# A nanobody on the helices of a tetratricopeptide repeat protein

The surface we are looking at belongs to a tetratricopeptide repeat-containing protein from Alphaproteobacteria. It is built mostly from neighbouring helices, with aromatic and aliphatic side chains set among polar and positively charged ones, and a nanobody lies across it.

Here is the target: MRKAADILYLLSTYAIKGQFVEKALIYSQSGHHLFPQDTRLLETYVFSLLLNGNYEKAEEVLKSTDIRSQNLDFLRLRLSMILKKTTEEKTQLARMYLST

And here is the starting nanobody: QVQLVESGGGLVQAGGSLRLSCAASGYSISFFNVGWYRQAPGKERELVAGISAAGGSTYYADSVKGRFTISRDNAKNTVYLQMNSLKPEDTAVYYCAAEFFFLPFLDYWGQGTQVTVSS

A model of the two together, with the target as the first chain:
Amino acid sequence: MRKAADILYLLSTYAIKGQFVEKALIYSQSGHHLFPQDTRLLETYVFSLLLNGNYEKAEEVLKSTDIRSQNLDFLRLRLSMILKKTTEEKTQLARMYLST
Amino acid sequence: QVQLVESGGGLVQAGGSLRLSCAASGYSISFFNVGWYRQAPGKERELVAGISAAGGSTYYADSVKGRFTISRDNAKNTVYLQMNSLKPEDTAVYYCAAEFFFLPFLDYWGQGTQVTVSS
């Protein structure tokens, strides 16, 4: 129960550290689905969506939650700035996160 | 992989200036709180200056306030430390370190650059 949430959080965060952004999304999406009140998993899920360029889904998720945190506020601000850019600029930002 | 590479160190006379650079690869530097640390021989590593991800809020150790300036250039994916009015006691290896704005377990460190200030 709690250990499963901790494991999914840990897997998603280490996937982010290693630049495995697709796996990070899988782990954090599953984690948020299974533990919708776990703030850490929501934050990681939203960040993983940004890293994968899934900006509309990130906005949808952020609008659907009542959870408040400073990290979510930071992510909301960053997403709003991204959404005001052209599609080409959004694509360039997503690819920059994945370049090596 | 994510890498931080420091440059700009060297030998300089007291009263001189140097500008250190910390170039990041792998992720945008804008996702990180970045700090400059230094370590002199036989001393503990100390935080010298920091810049936050969110708005460029800065921190300076008392020993460098007014002399050092940290800044960020997101377009070049680089953080700078401008060091003015250098003193012999500023002699140290300088390291940049970055941590994600909300993942405090995940940090990255550069290999360091030597700064030597002669009297």
């Amino acid at each position: 129960m709690r250990k499963a949430a901790d494991i999914l959080y840990l897997l998603s965060t280490y996937a982010i550290k290693g630049q495995f952004v697709e796996k990070a999304l899988i782990y954090s999406q599953s984690g948020h689905h299974l533990f919708p009140q776990d703030t850490r998993l929501l934050e990681t899920y939203v960040f993983s969506l940004l890293l994968n360029g899934n900006y509309e889904k990130a906005e949808e998720v952020l609008k659907s939650t009542d959870i408040r945190s400073q990290n979510l506020d930071f992510l909301r601000l960053r997403l709003s700035m991204i959404l005001k850019k052209t599609t080409e600029e959004k694509t360039q930002l997503a690819r920059m996160y994945l370049s090596t | 992989q994510v890498q931080l590479v420091e440059s700009g160190g060297g030998l300089v006379q007291a009263g001189g200036s140097l500008r250190l650079s910390c170039a990041a690869s792998g992720y945008s530097i804008s996702f990180f709180n970045v700090g400059w640390y230094r370590q002199a021989p036989g001393k503990e590593r100390e935080l010298v200056a920091g810049i936050s991800a969110a708005g460029g809020s800065t921190y300076y150790a008392d020993s460098v306030k007014g002399r050092f300036t940290i800044s960020r250039d997101n377009a070049k994916n680089t953080v700078y430390l401008q060091m003015n009015s250098l003193k012999p006691e500023d002699t140290a290896v300088y390291y940049c370190a970055a941590e994600f704005f909300f993942l405090p377990f995940l940090d990255y460190w550069g290999q360091g650059t030597q700064v030597t200030v002669s009297s």

Numbering runs sequentially along each chain, with no antibody scheme. Every structure is computed, and every effect on binding is a model's judgement of the interface, not a measurement.

At the start, the binder's CDR1 reaches target I16, Q19, F47, L51, R78 and Y97. CDR2 rests against target F74, and CDR3 spreads from target T13 and K17 across F47 to N71 and F74. We compare each candidate with the parent sequence, meaning the best design up to that point.

## In and around the binding loops

We begin with S52R, in CDR2, and predicted affinity is essentially unchanged. Neither the serine nor the much longer arginine keeps in touch with the target, so the new charge has no evident partner. Binder F105 does pick up target L10, to no clear benefit. The parent sequence stays.

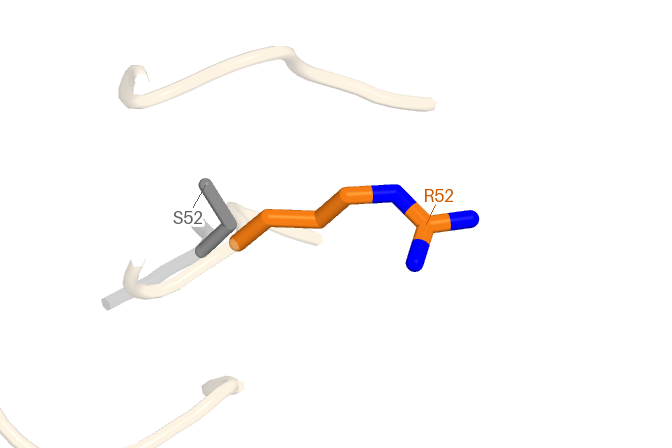
S52R, with no target residue near enough to draw; in the close-ups the old side chain is gray, the new one orange and any target residues blue. The close-ups each come from a single predicted structure, whose polar contacts are dashed; a bond that most other predictions lack is treated as absent in the text.

Next comes F32L+E99R, in CDR1 and CDR3, and predicted affinity increases. Neither position has a lasting contact with the target, before or after. Elsewhere, binder F105 gains target L10 and binder F102 loses target E43. The effect may be indirect, through loop shape or charge, but the contacts do not explain it, and we cannot tell which substitution matters. Both go into the new parent sequence.

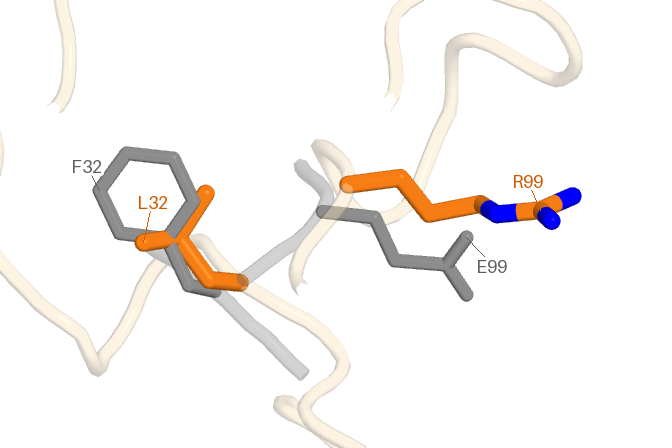
F32L+E99R, with no target residue close enough to appear.

With F31I+F105I, again in CDR1 and CDR3, the nanobody is less likely to bind, by the model. In the parent sequence, binder F31 lies against target F47, R78 and Y97, while binder F105 covers target Y9, L10 and T13. The candidate cannot be placed reliably, so we have no new contacts to read. Isoleucine keeps the nonpolar character but gives up a broad, flat ring, which could matter at either site. We drop the pair.

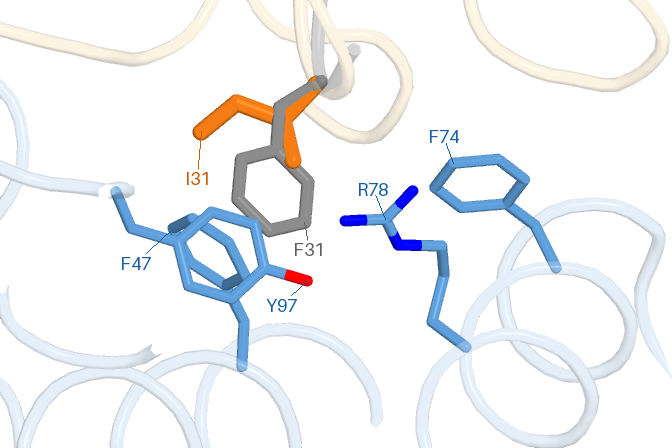
F31I beside target F47, F74, R78 and Y97.

## The patch around target F47 and F74

Now take F102H, in CDR3. Predicted affinity decreases. The binder's phenylalanine sits against target T44, F47 and N71, and with histidine the model is unsure how the proteins meet. A smaller, more polar ring probably makes a poorer partner for target F47. We keep the phenylalanine.

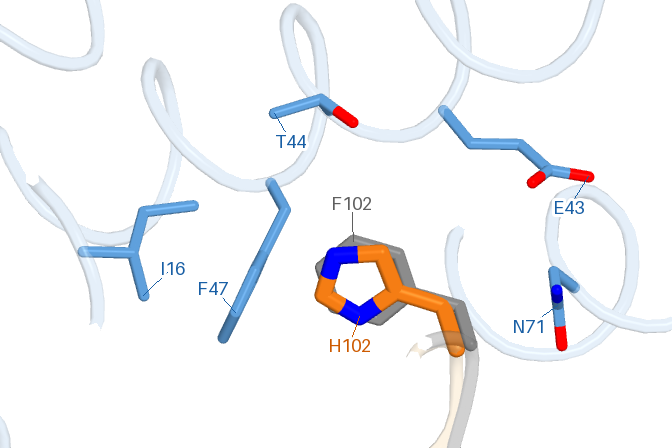
F102H among target I16, E43, T44, F47 and N71.

For A54I, in CDR2, predicted affinity increases sharply. The binder's alanine touches only target F74, whereas isoleucine keeps that contact and extends to target Q70. Over in CDR3, the backbone of binder D107 also gains a hydrogen bond to target K17. The likely lesson is that there is spare room beside the F74 ring, and a larger nonpolar side chain buries more of it. This candidate becomes the parent sequence.

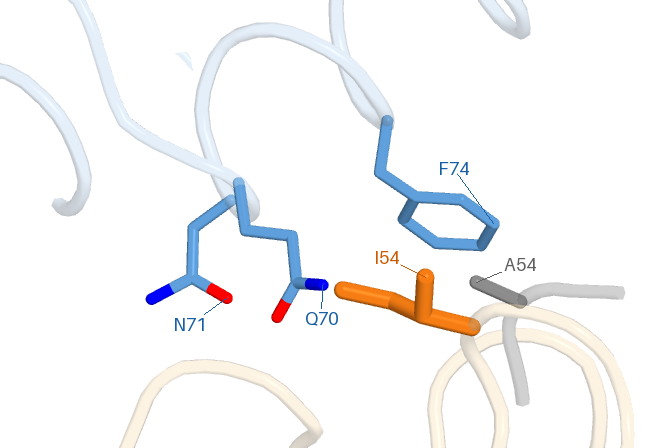
A54I next to target Q70, N71 and F74.

F101M, in CDR3, makes the nanobody far less likely to bind, by the model. In the parent sequence, binder F101 nestles among target F47, N71, F74 and L75. With methionine, no dependable arrangement emerges. A flexible chain, though hydrophobic, presumably cannot replace a rigid ring between aromatic neighbours. The substitution is left behind.

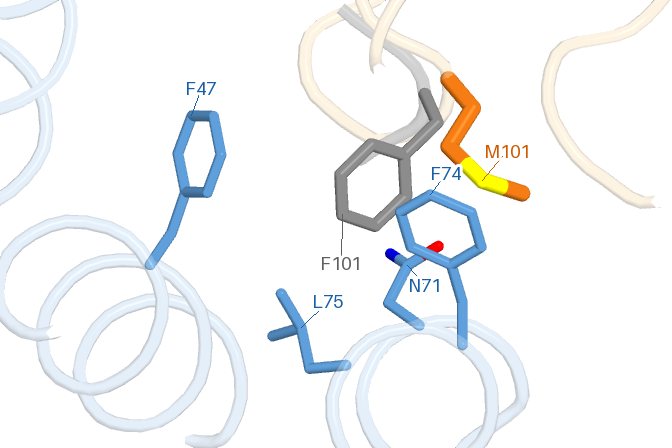
F101M with target F47, N71, F74 and L75.

## From target I16 and K17 across to R78

The next candidate is F100Y+Y108R, both in CDR3, and predicted affinity falls steeply. Binder F100 ordinarily rests on target I16 and F47. Binder Y108 lies along target K17 and hydrogen-bonds to its backbone. The candidate's placement is too uncertain to inspect. A hydroxyl may be unwelcome on the nonpolar patch, or arginine may be repelled by the lysine, and we cannot separate the two. Neither is retained.

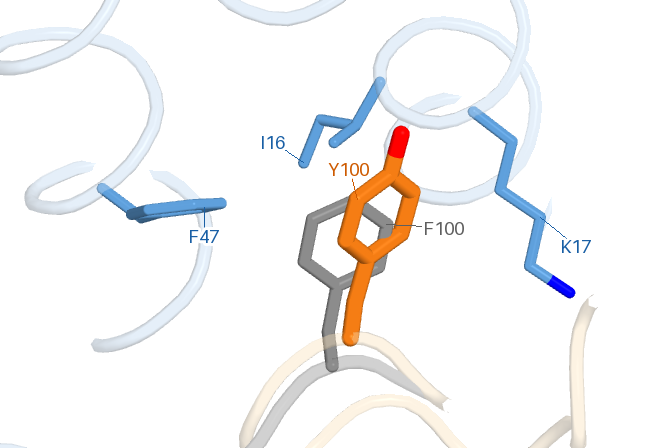
F100Y near target I16, K17 and F47.

Y27N+F102K pairs a CDR1 substitution with one in CDR3, and we see a large decrease in predicted affinity. Binder Y27 hydrogen-bonds to the backbone of target I16 and touches target I16, Q19, L51 and L98. Binder F102, as we know, meets target T44, F47 and N71. With both rings gone, the model finds no convincing complex. Asparagine is short for the first site and lysine brings charge to the second, so either could be responsible. The parent sequence stands.

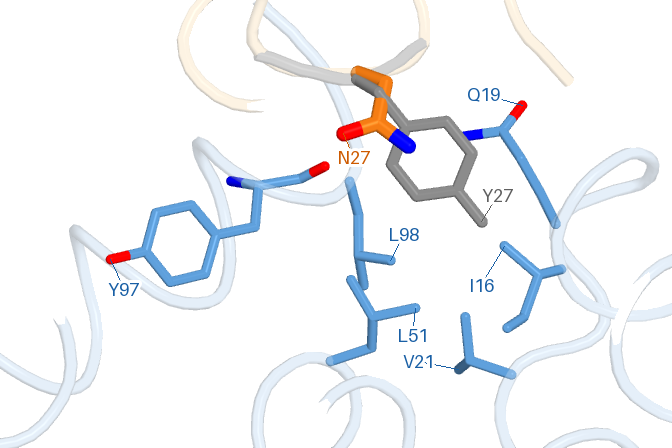
Y27N, with the variant laid onto the earlier design's pose, amid target I16, Q19, V21, L51, Y97 and L98.

With S30E+F105N, in CDR1 and CDR3, predicted affinity holds about level. Binder S30 hydrogen-bonds to target R78; glutamate forms a salt bridge there and also touches target Y97. Meanwhile, asparagine gives up the contacts that binder F105 makes with target Y9 and L10. Neighbours adjust too, with binder F31 exchanging target R78 for L50. A gain may offset a loss, or both may be small. Notice that a new salt bridge does not guarantee a better prediction. We carry neither forward.

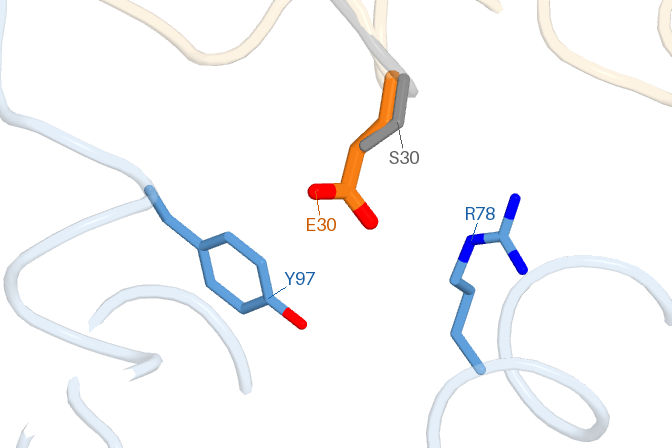
S30E alongside target R78 and Y97.

## The pocket lined by target F47, N71, F74 and L75

Let us try F101L in CDR3. By the model, binding becomes much less likely. The phenylalanine's contacts with target F47, N71, F74 and L75 give way to a complex the model cannot settle on. Leucine is nonpolar but shorter and not flat, which suggests, as methionine does, that hydrophobicity alone is insufficient. We stay with F101.

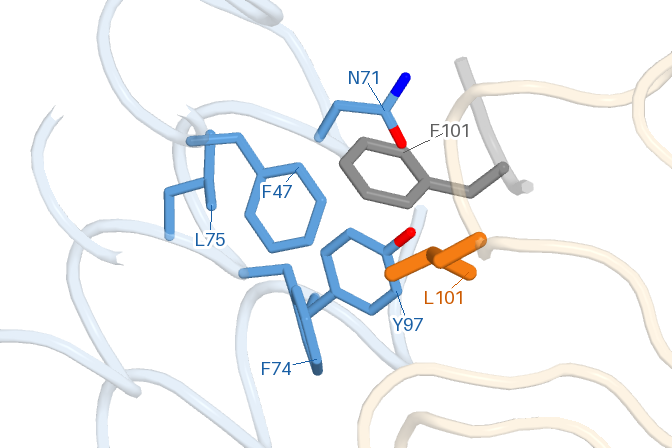
F101L surrounded by target F47, N71, F74, L75 and Y97.

What about F101I? Predicted affinity decreases heavily. Again, the ring that joins those same target residues is gone, and the binder's position is in doubt. Isoleucine branches close to the backbone and probably fills the space no better than leucine. It is set aside.

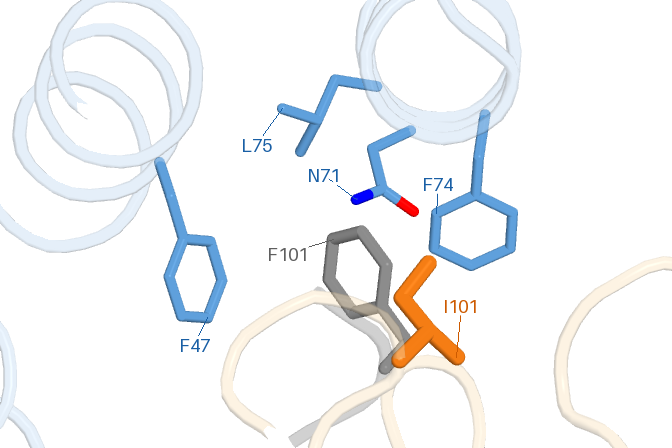
F101I facing target F47, N71, F74 and L75.

## The rim at target K17 and Q19

L106D, further along CDR3, leaves predicted affinity much as it is. The binder's leucine touches target T13, Y14 and K17, while aspartate holds on to none of them, not even the oppositely charged lysine. The loop's contacts shift: binder F100 gains target K17, binder F102 trades target N71 for I16, and binder L103 and F105 lose target Y9. The leucine's contacts therefore seem dispensable, or easily compensated. With nothing gained, the parent sequence stays.

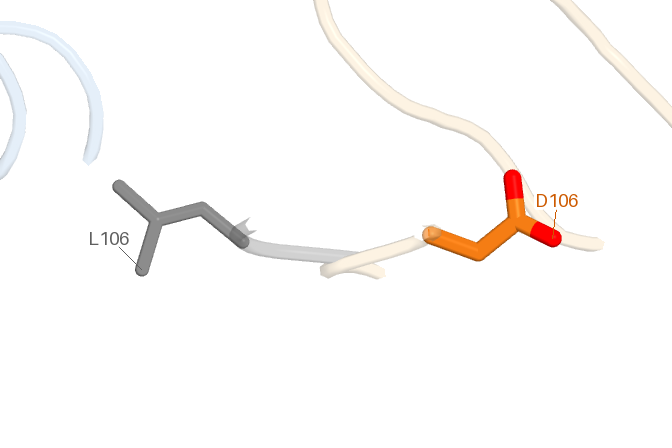
L106D, with the old binder laid onto the new pose and no target residue near enough to draw.

Moving to CDR1, G26I brings no real change in predicted affinity. The binder's glycine uses its backbone to hydrogen-bond with target Q19 and the backbone of target S99. Isoleucine replaces those bonds with nonpolar contact against target Q19 and T100, and binder Y27 loses target L98. It looks like an even trade along the target's loops, and we keep the glycine.

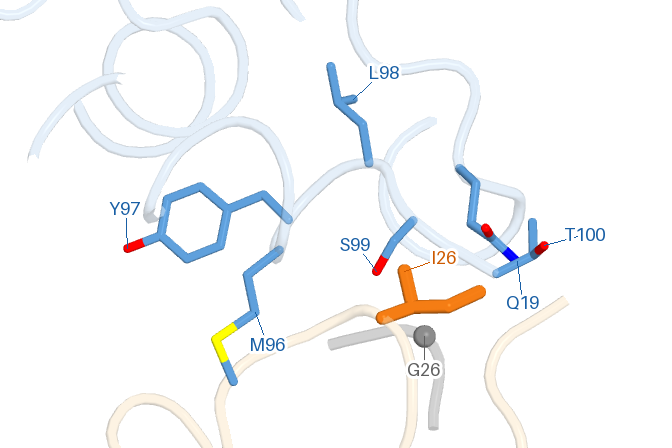
G26I by target Q19, M96, Y97, L98, S99 and T100.

## Around target T44, F47 and Y97

S28N+F102Y, in CDR1 and CDR3, produces a large drop in predicted affinity. Yet asparagine still touches target Y97, as the serine does, and tyrosine still meets target T44, F47 and N71. The only contact lost is between binder Y27 and target L98, so the contacts do little to explain this. The added hydroxyl might be costly to bury, but the asparagine could also be at fault. We discard both.

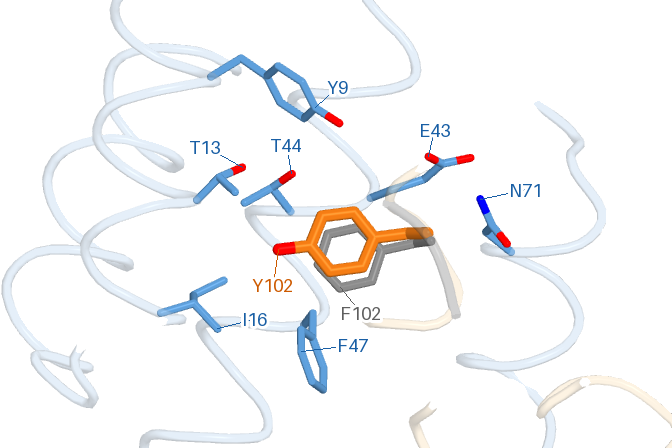
F102Y with target Y9, T13, I16, E43, T44, F47 and N71.

We return to F102H, this time in a parent sequence carrying A54I, and the nanobody is far less likely to bind, by the model. Phenylalanine lies against target T44, F47 and N71, whereas histidine again leaves the docking uncertain. The added CDR2 contact evidently does not compensate for a more polar ring here. F102 remains.

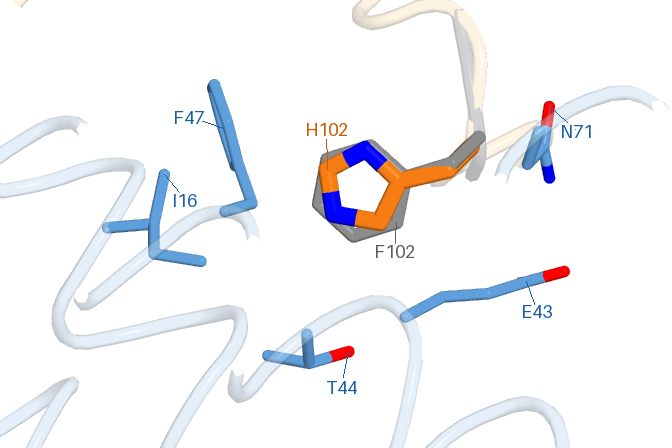
F102H shown against target I16, E43, T44, F47 and N71.

Next door in CDR3, F101Y decreases predicted affinity greatly. Tyrosine keeps the ring that sits among target F47, N71, F74 and L75, yet the model offers no trustworthy placement. Its hydroxyl may lack room or a bonding partner. Taken with methionine, leucine and isoleucine, this suggests a site that selects for phenylalanine's shape and its nonpolar tip together. We keep the parent sequence.

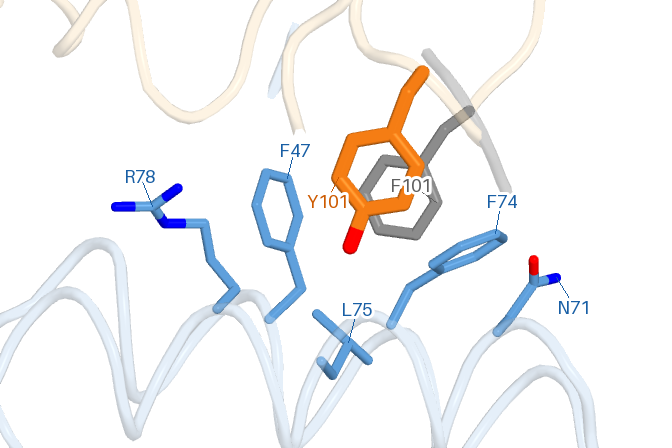
F101Y among target F47, N71, F74, L75 and R78.

## Along the first helix and across to target Y97

Under F105D, in CDR3, predicted affinity is roughly the same. Aspartate lets go of target Y9 and L10, and binder L103 and L106 lose target Y9 and T13, respectively. Binder F31 also loses target F74. In return, binder F100 reaches target K17, and binder D107 forms a salt bridge with it. As with asparagine at position 105, the interface appears to manage without this ring. The substitution is not adopted.

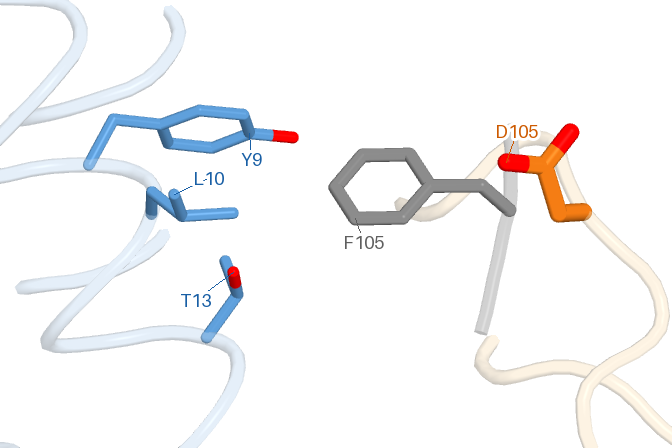
F105D beside target Y9, L10 and T13.

For F31M, in CDR1, the model makes binding far less likely. Binder F31 spans target F47, F74, R78 and Y97, and the methionine candidate has no well-defined position on the target. A flat ring probably suits these aromatic and arginine neighbours better than a flexible chain does. That would also fit the decrease with F31I+F105I, although that pair does not isolate the cause. F31 stays.

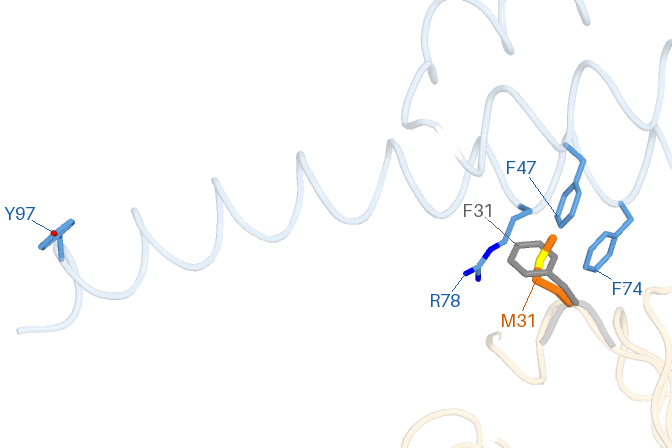
F31M amid target F47, F74, R78 and Y97.

With D107W, in CDR3, predicted affinity increases. The binder's aspartate hydrogen-bonds to target K17 through its backbone, while tryptophan only grazes that lysine, and binder Y27 loses target L98. These contacts do not account for the gain. Removing a charge or altering the loop's shape might contribute, but that is conjecture. This candidate becomes the parent sequence.

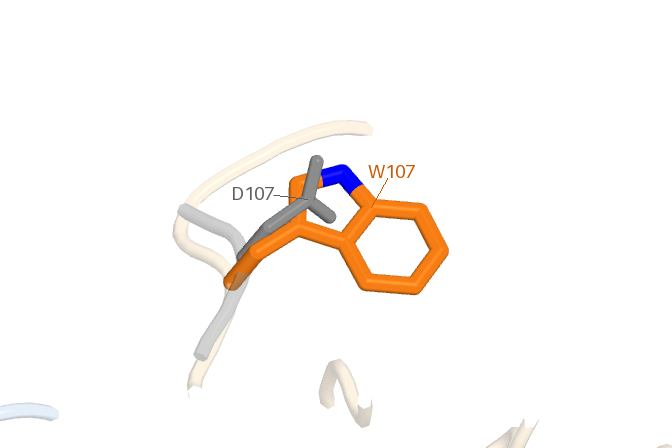
D107W, with no target residue within drawing range.

## What this surface asks of a binder

The best design overall carries F32L+A54I+E99R+D107W. Its predicted affinity is far higher than the starting nanobody's, and the model is confident of its interface.

Its sequence is: QVQLVESGGGLVQAGGSLRLSCAASGYSISFLNVGWYRQAPGKERELVAGISAIGGSTYYADSVKGRFTISRDNAKNTVYLQMNSLKPEDTAVYYCAARFFFLPFLWYWGQGTQVTVSS

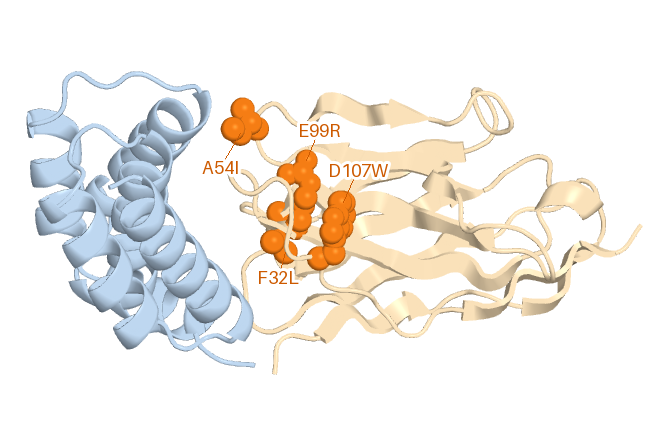
The whole final complex, with the target pale blue, the binder pale orange and side chains that differ from the start as orange spheres.

So what do the predictions favor? Above all, they favor phenylalanines at binder positions 31, 101 and 102, gathered around target F47, with F31 and F101 also meeting target F74. Beside them, they favor the larger nonpolar isoleucine over alanine at binder position 54, reaching target Q70 and F74.

Binder Y27, F100 and Y108 cover the side near target I16 and K17, with both tyrosines hydrogen-bonding to the target's backbone. Keeping them is prudent, though they are only ever changed in pairs of substitutions. The predictions also favor L32 with R99, and W107, for reasons the contacts leave open.

The rim is more forgiving. Binder position 26 accepts isoleucine, positions 105 and 106 accept aspartate, and position 30 can offer glutamate to target R78 in combination with F105N, all without a predicted gain. What the predictions discourage is disturbing the central phenylalanines: an aliphatic chain or tyrosine at 101, methionine at 31, or a more polar side chain such as histidine at 102.